# Reading a minibinder's interface with a Fictibacillus hydrolase

Our starting design was a helical minibinder of 89 residues, set against a patch of strands and loops on a hydrolase from an unclassified Fictibacillus. Every structure and binding change here was computed by a model, and none was measured.

The target, possibly one domain of the protein: MGLLKNGCGCNNAAAAAEENNCVGCACDQLRNLRVGTEIESILIKGKELEDLDDINFISFDSKTCCATFIARRNSDRVIFTLDCRKIDAIFFELED

The starting binder: MSNWDKEKITKEVKEKLEENGITEEDFQKDPERYAYVILGLLLKMLDFKPEDGEISKMEKPLFDIASDKNITIEELISELIEIVKKIRA

The predicted pose of the binder on its target:
Amino acid sequence: MGLLKNGCGCNNAAAAAEENNCVGCACDQLRNLRVGTEIESILIKGKELEDLDDINFISFDSKTCCATFIARRNSDRVIFTLDCRKIDAIFFELED
Amino acid sequence: MSNWDKEKITKEVKEKLEENGITEEDFQKDPERYAYVILGLLLKMLDFKPEDGEISKMEKPLFDIASDKNITIEELISELIEIVKKIRA
Repeated sequence: MGLLKNGCGCNNAAAAAEENNCVGCACDQLRNLRVGTEIESILIKGKELEDLDDINFISFDSKTCCATFIARRNSDRVIFTLDCRKIDAIFFELED
Repeated sequence: MSNWDKEKITKEVKEKLEENGITEEDFQKDPERYAYVILGLLLKMLDFKPEDGEISKMEKPLFDIASDKNITIEELISELIEIVKKIRA
């Protein structure tokens, strides 16, 4: 194993601080969400994230409570990460 | 970046898709969407931090590949890895 130590004197205490239960309804939803799930919209601080289309769920990291999505913003594509504990609501696309 | 093994990365992405029940049938029903999903998984797995417009530069080659009627998920992953390599080359 030839892994380099990340070392400016940091210890396992910092890593332990990143392990948490990700409390909240959105975190519970994302923890079990299928990769590629279509999302209609996401609310943060009571406001819908605007100018996003074709939002698809990519991954959830239970150590950081970070959820990653890929979406279309206008004529561009973006990948972005949100702290699930700060998400107020997730609206899912329903197949007709 | 030069450290990543194409075969290993392809296998890891395939395993993630299988864990989530994503099949060749799912891909064939919506190839454009799943091509982006797979790209997202790949970028996340590689810890690739895209700059303005980099994902958009991948769009045309990604859609050209995804529209190939004979391409499998495994082949798509392999081609996407090459596309990502070329963007920063």

The binder's third helix lay across the site, with R33 forming a salt bridge to target E38, V37 resting on target G36 and N56, and L41 on target V35 and I58. On one flank, binder N20 and G21 met the target loop carrying R34 and V35. On the other, binder S56 hydrogen-bonded to target D76 and R77.

A script chose the substitutions. Each candidate was built on the current lead, the best binder so far, and compared with it.

## 1. V37Y

For V37Y, the predicted binding call was far weaker than the starting design. The valine in helix 3 had sat against target G36 and N56, and with tyrosine the binder could not be placed reliably. I suspect the ring needed more room than that spot offered.

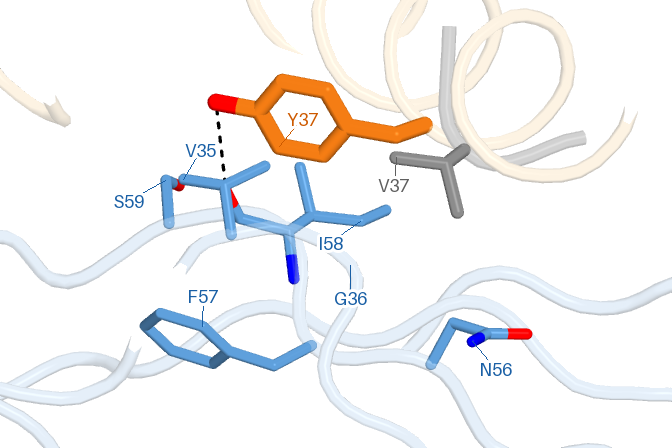
V37Y beside target G36, N56 and I58, with the old side chain gray, the new one orange and target residues blue. Each close-up shows one of several predicted models, with close polar atoms joined by dashes; the text follows the consensus of the predictions, so the two can differ.

## 2. I22W+E32S+S56G

The way I saw it, I22W+E32S+S56G was a loss for predicted binding. In a binder loop, W22 traded packing against target V35 for a hydrogen bond to its backbone, while binder position 32 had no lasting partner either way. Glycine in helix 4 gave up the hydrogen bonds to target D76 and R77, a plausible cost that was not isolated.

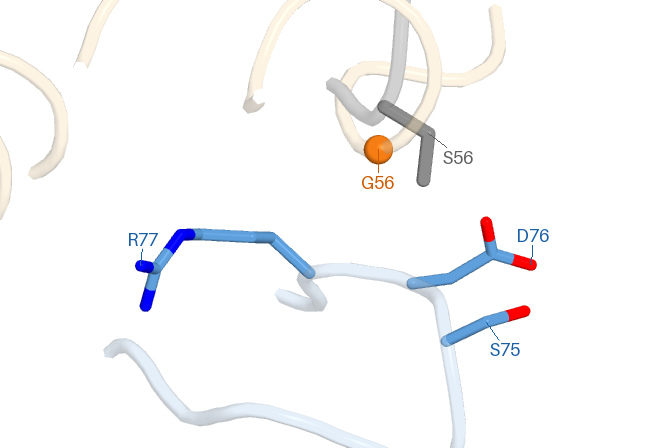
S56G beside target S75, D76 and R77.

## 3. I22D+K44T+S56N

The I22D+K44T+S56N form was predicted to grip the target less tightly. Binder D22 exchanged packing on target V35 for a salt bridge to target R34, whose hydrogen bond with binder G21 disappeared. The threonine only grazed the target, and the asparagine kept serine's hydrogen-bond partners. Disturbing the loop may have outweighed the new charge pair.

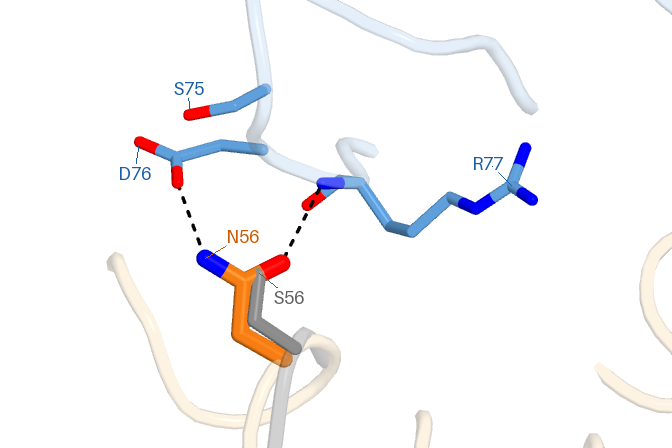
S56N with target S75, D76 and R77.

## 4. K16Q+P50M+E59Y

With K16Q+P50M+E59Y, engagement with the target was expected to be badly impaired. Binder P50 had leaned on target I79, and methionine lost that contact; binder positions 16 and 59 were marginal before and after. Proline may also have held its loop in shape, but the contacts hardly explained so large a drop.

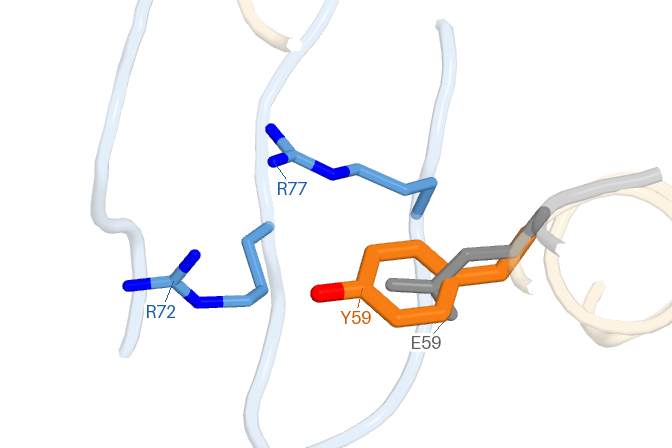
E59Y near target R72 and R77.

## 5. Y34W

The predicted interface for Y34W was better than that of the current lead. Tyrosine at this helix 3 position had made no lasting contact, whereas tryptophan reached target G36. Glycine leaves its backbone exposed, and the broader ring probably covered it well. This candidate replaced the starting design as the current lead.

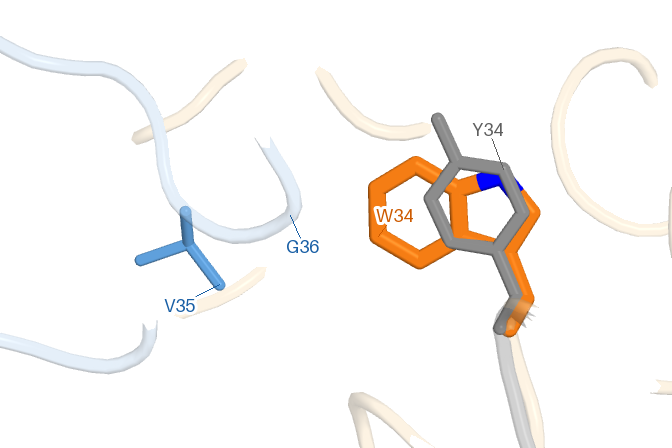
Y34W beside target V35 and G36.

## 6. N20I

For N20I, the computed binding call was much weakened. The asparagine in helix 1 had hydrogen-bonded to the backbone of target V35. Isoleucine lay against target R34 and V35 and bonded to R34 through its own backbone, but the bond to V35 was gone. Extra hydrophobic contact apparently could not replace the amide, and the binder kept N20.

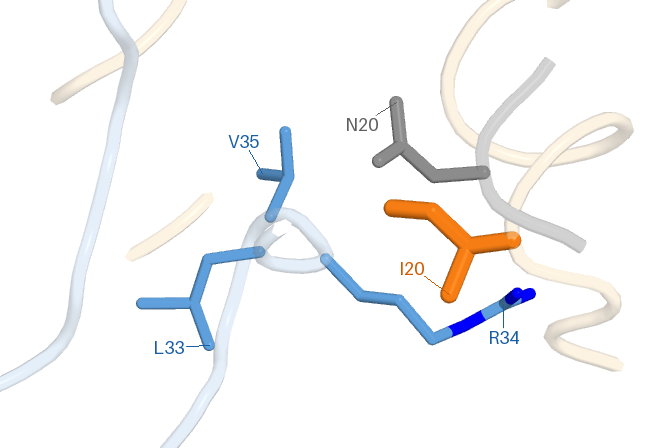
N20I against target L33, R34 and V35.

## 7. G40A+I55M+S56R

To my eye, G40A+I55M+S56R was a gain for modelled binding. In helix 3, glycine had scarcely reached target I58, I70 and I79, while alanine nestled against them. In helix 4, M55 kept only target I79, and R56 replaced serine's hydrogen bonds with a salt bridge to target D76.

Binder V37 and K44 also picked up target I58 and S59, respectively, although binder P50 left target I79. Filling a hydrophobic hollow and pairing charges could both have helped, so no single substitution earned the credit. All three joined Y34W in the current lead.

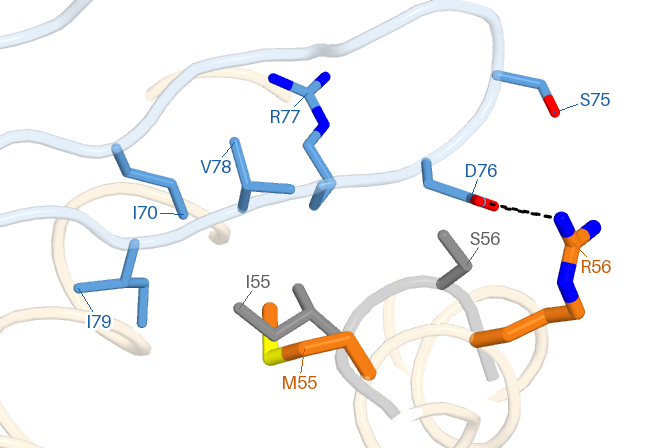
I55M and S56R near target D76, R77 and I79.

## 8. K16I

The K16I form held the target less tightly in the prediction. This helix 1 lysine had only brushed target V35, and isoleucine found no stable partner, yet the whole binder shifted. Despite new contacts elsewhere, binder N20 lost its hydrogen bonds to target R34 and V35, and binder Y36 left target I70. The cost therefore seemed indirect, and the lysine stayed.

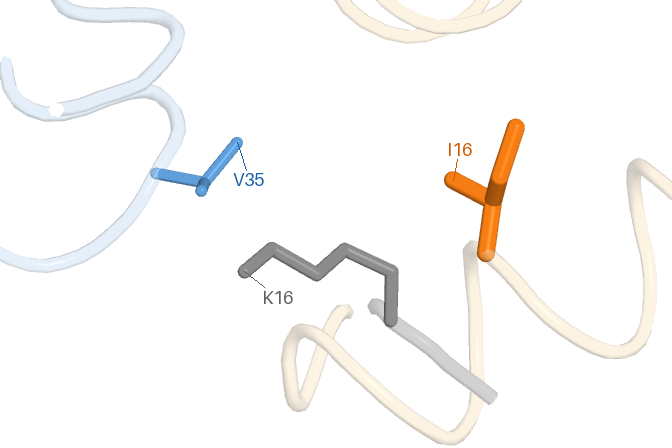
K16I near target V35.

## 9. E59D

When the binder took on E59D, its engagement was predicted to be roughly preserved. The glutamate in helix 4 had been close to the negative charge of target D76; the shorter aspartate merely skimmed target R77. Any repulsion relieved was probably minor, and the current lead kept E59.

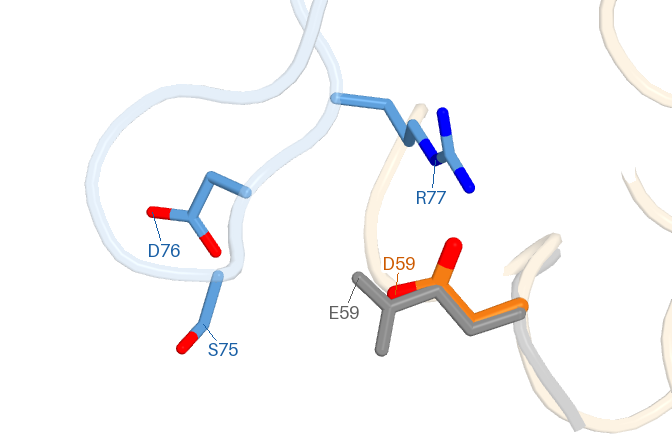
E59D with target S75, D76 and R77.

## 10. E24D

The modelled interface for E24D was about equal to that of the current lead. Neither acid at this helix 2 position made sustained contact with the target, so shortening the side chain presumably had little to disturb. It was not carried forward.

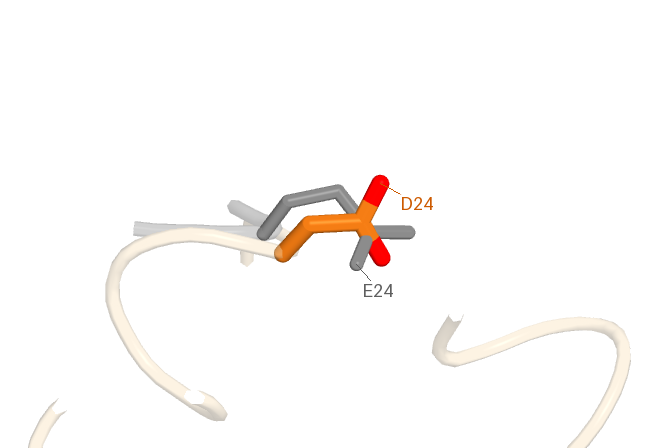
E24D, with no target residue near enough to draw.

## 11. Y36F+L43I+K49S

For Y36F+L43I+K49S, the predicted call was weaker binding. Binder F36 still lay against target I70 and R77, binder I43 gained packing on target I79, and loop position 49 remained uninvolved. Elsewhere, binder E59 engaged target R77, but binder D26 lost its salt bridge to target R34 and binder K44 left target S59. These mixed changes pointed to no single cause.

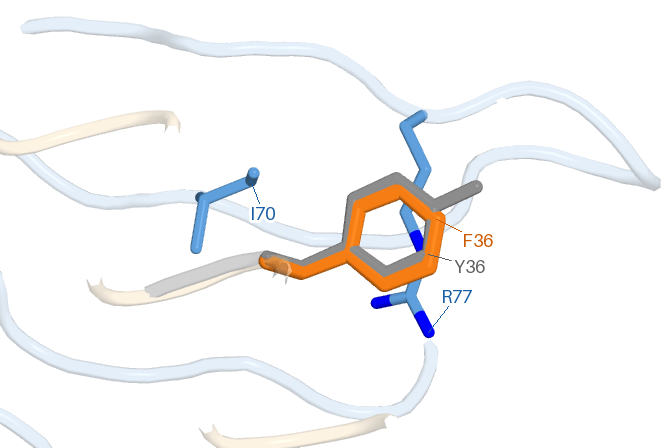
Y36F beside target I70 and R77.

## 12. R33P

As I read it, R33P was a large loss for predicted binding. This helix 3 arginine had paired with target E38 and hydrogen-bonded to target N56 and the backbone of target G36. Proline kept none of that network, which seemed the likeliest explanation, and it may also have altered the helix.

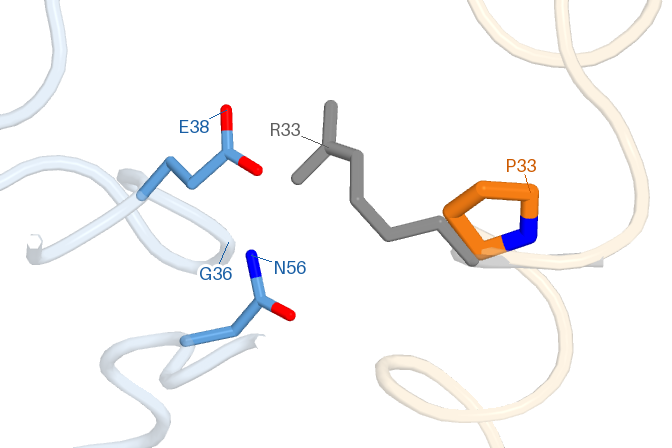
R33P with target G36, E38 and N56.

## 13. R33E

The R33E form was computed to grip less tightly. Glutamate abandoned arginine's network, forming salt bridges with target R72 and R77 while approaching the like charge of target D54. Those new partners may explain why it suffered less than proline, but arginine remained in the current lead.

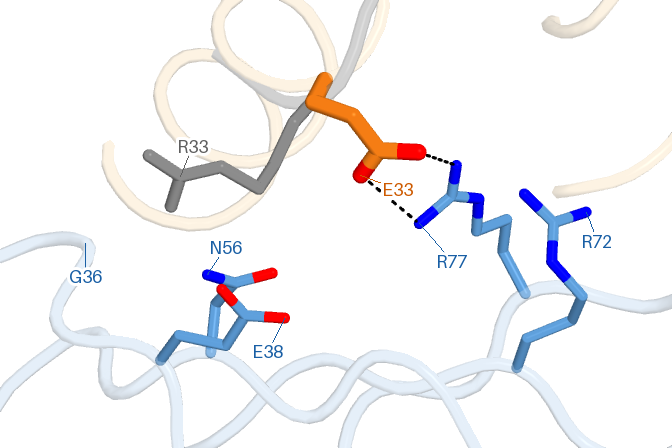
R33E among target E38, N56, R72 and R77.

## 14. V37L

With V37L, engagement was expected to be severely impaired. Valine had fitted against target G36, N56 and I58, and leucine retained only N56. Its helix 3 neighbours R33, W34 and K44 lost packing too. Together with V37Y, this suggested a snug site where even one extra carbon could push the helix out of place.

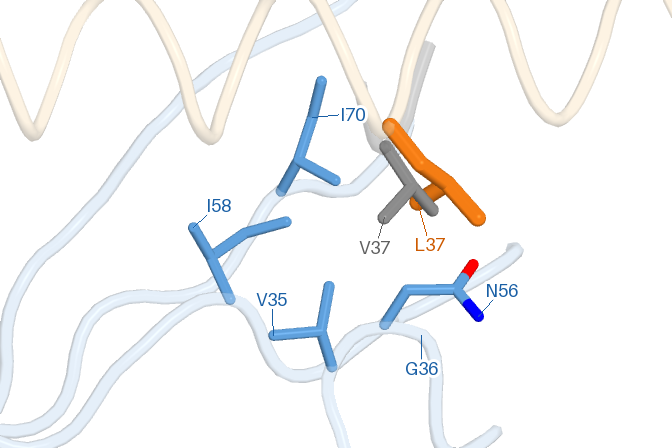
V37L beside target G36, N56 and I58.

## 15. A40M

The computed interface for A40M was far worse than that of the current lead. Alanine had tucked against target I58, I70 and I79, while methionine yielded no dependable binding arrangement. Although hydrophobic like its surroundings, it was probably too long for the space.

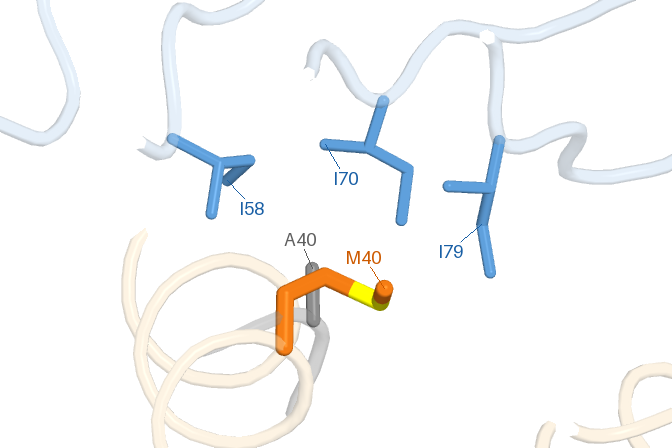
A40M facing target I58, I70 and I79.

## 16. I22Y+K44R+E59H

For I22Y+K44R+E59H, the modelled binding call was greatly weakened. Each new side chain found partners: Y22 at target R34 and V35, R44 at target T68, and H59 at target R77. However, binder G21 and D26 lost their links to target R34, and binder W34 came off target G36. Crowding at that loop was one possibility, though the substitutions were not tested separately.

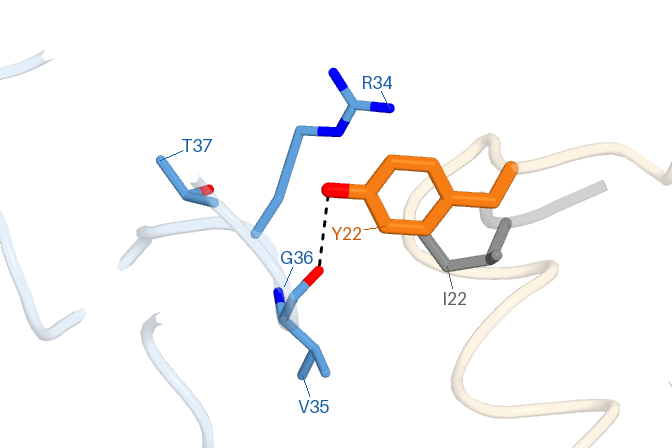
I22Y along target R34, V35, G36 and T37.

## 17. R33E+L41F+L43A

I saw R33E+L41F+L43A as a heavy loss for predicted binding. No trustworthy placement emerged for this reworked helix 3, so its new contacts could not be read. R33E had already hurt on its own, and phenylalanine may have added crowding where leucine met target I58. Binder L43 had only grazed target I79.

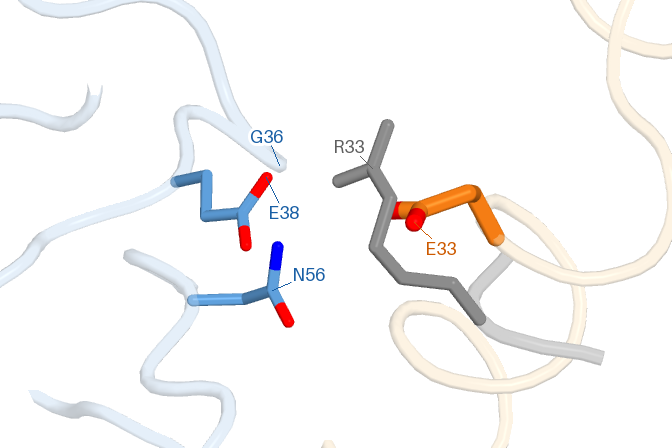
R33E near target G36, E38 and N56.

## 18. Y36T+A40P+M55I

The Y36T+A40P+M55I form was predicted to hold on far less tightly. Binder T36 kept target R77 but lost target I70, while binder I55 regained packing on target R77. Proline touched the same target isoleucines as alanine, yet binder R33 and K44 lost some packing. Because proline cannot donate a backbone hydrogen bond, it may have distorted helix 3, compounding the loss of the aromatic ring.

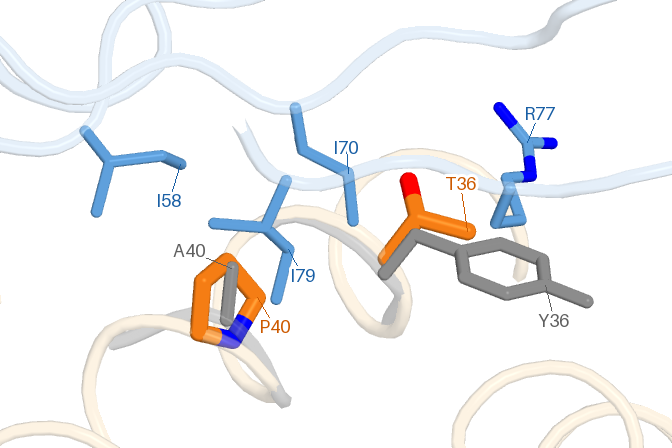
A40P and Y36T with target I58, I70, R77 and I79.

## 19. A40R

Once the binder took on A40R, its engagement was expected to be sharply impaired. Alanine's fit against target I58, I70 and I79 gave way to a complex that could not be modelled with confidence. As with methionine, size was the likely problem, here with the added burden of a charge among hydrophobic groups.

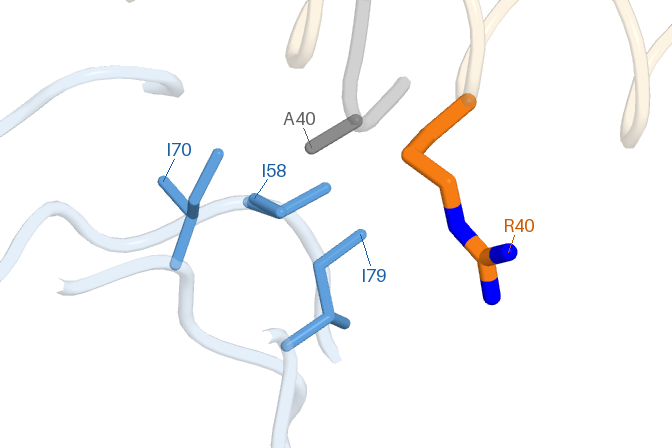
A40R opposite target I58, I70 and I79.

## What this target wanted

The best design overall was candidate 7, carrying Y34W+G40A+I55M+S56R. Its predicted binding was far better than that of the start, and its interface was modelled with confidence.

The final binder: MSNWDKEKITKEVKEKLEENGITEEDFQKDPERWAYVILALLLKMLDFKPEDGEMRKMEKPLFDIASDKNITIEELISELIEIVKKIRA

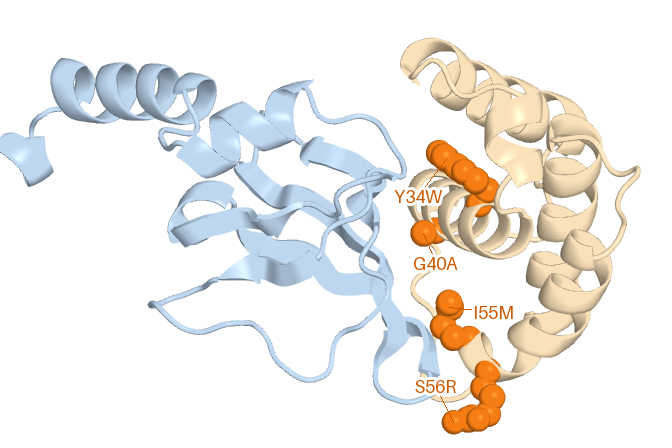
The whole final complex, with the target pale blue, the binder pale orange and side chains that differ from the start as orange spheres.

The predictions favored a close-fitting helix 3, with compact valine at binder position 37 and small alanine at 40, the latter facing target I58, I70 and I79. Around that centre they favored arginine at binder position 33 for target E38 and N56, and tryptophan at 34 over target G36. Binder Y36, L41 and K44 completed this face, though none was tested alone.

On the flanks, the favored design used the amide of binder N20 to hold the backbone of target V35, and paired binder D26 with target R34. Binder M55 covered target I79 and binder R56 met target D76, a pair supported only in combination with G40A.

The predictions argued against larger side chains at binder positions 37 and 40, against giving up the polar networks of binder N20 and R33, and, less directly, against remodelling the loop at binder position 22. New contacts often came at the expense of existing ones, so the favored approach was to fill small gaps while keeping the polar anchors in place.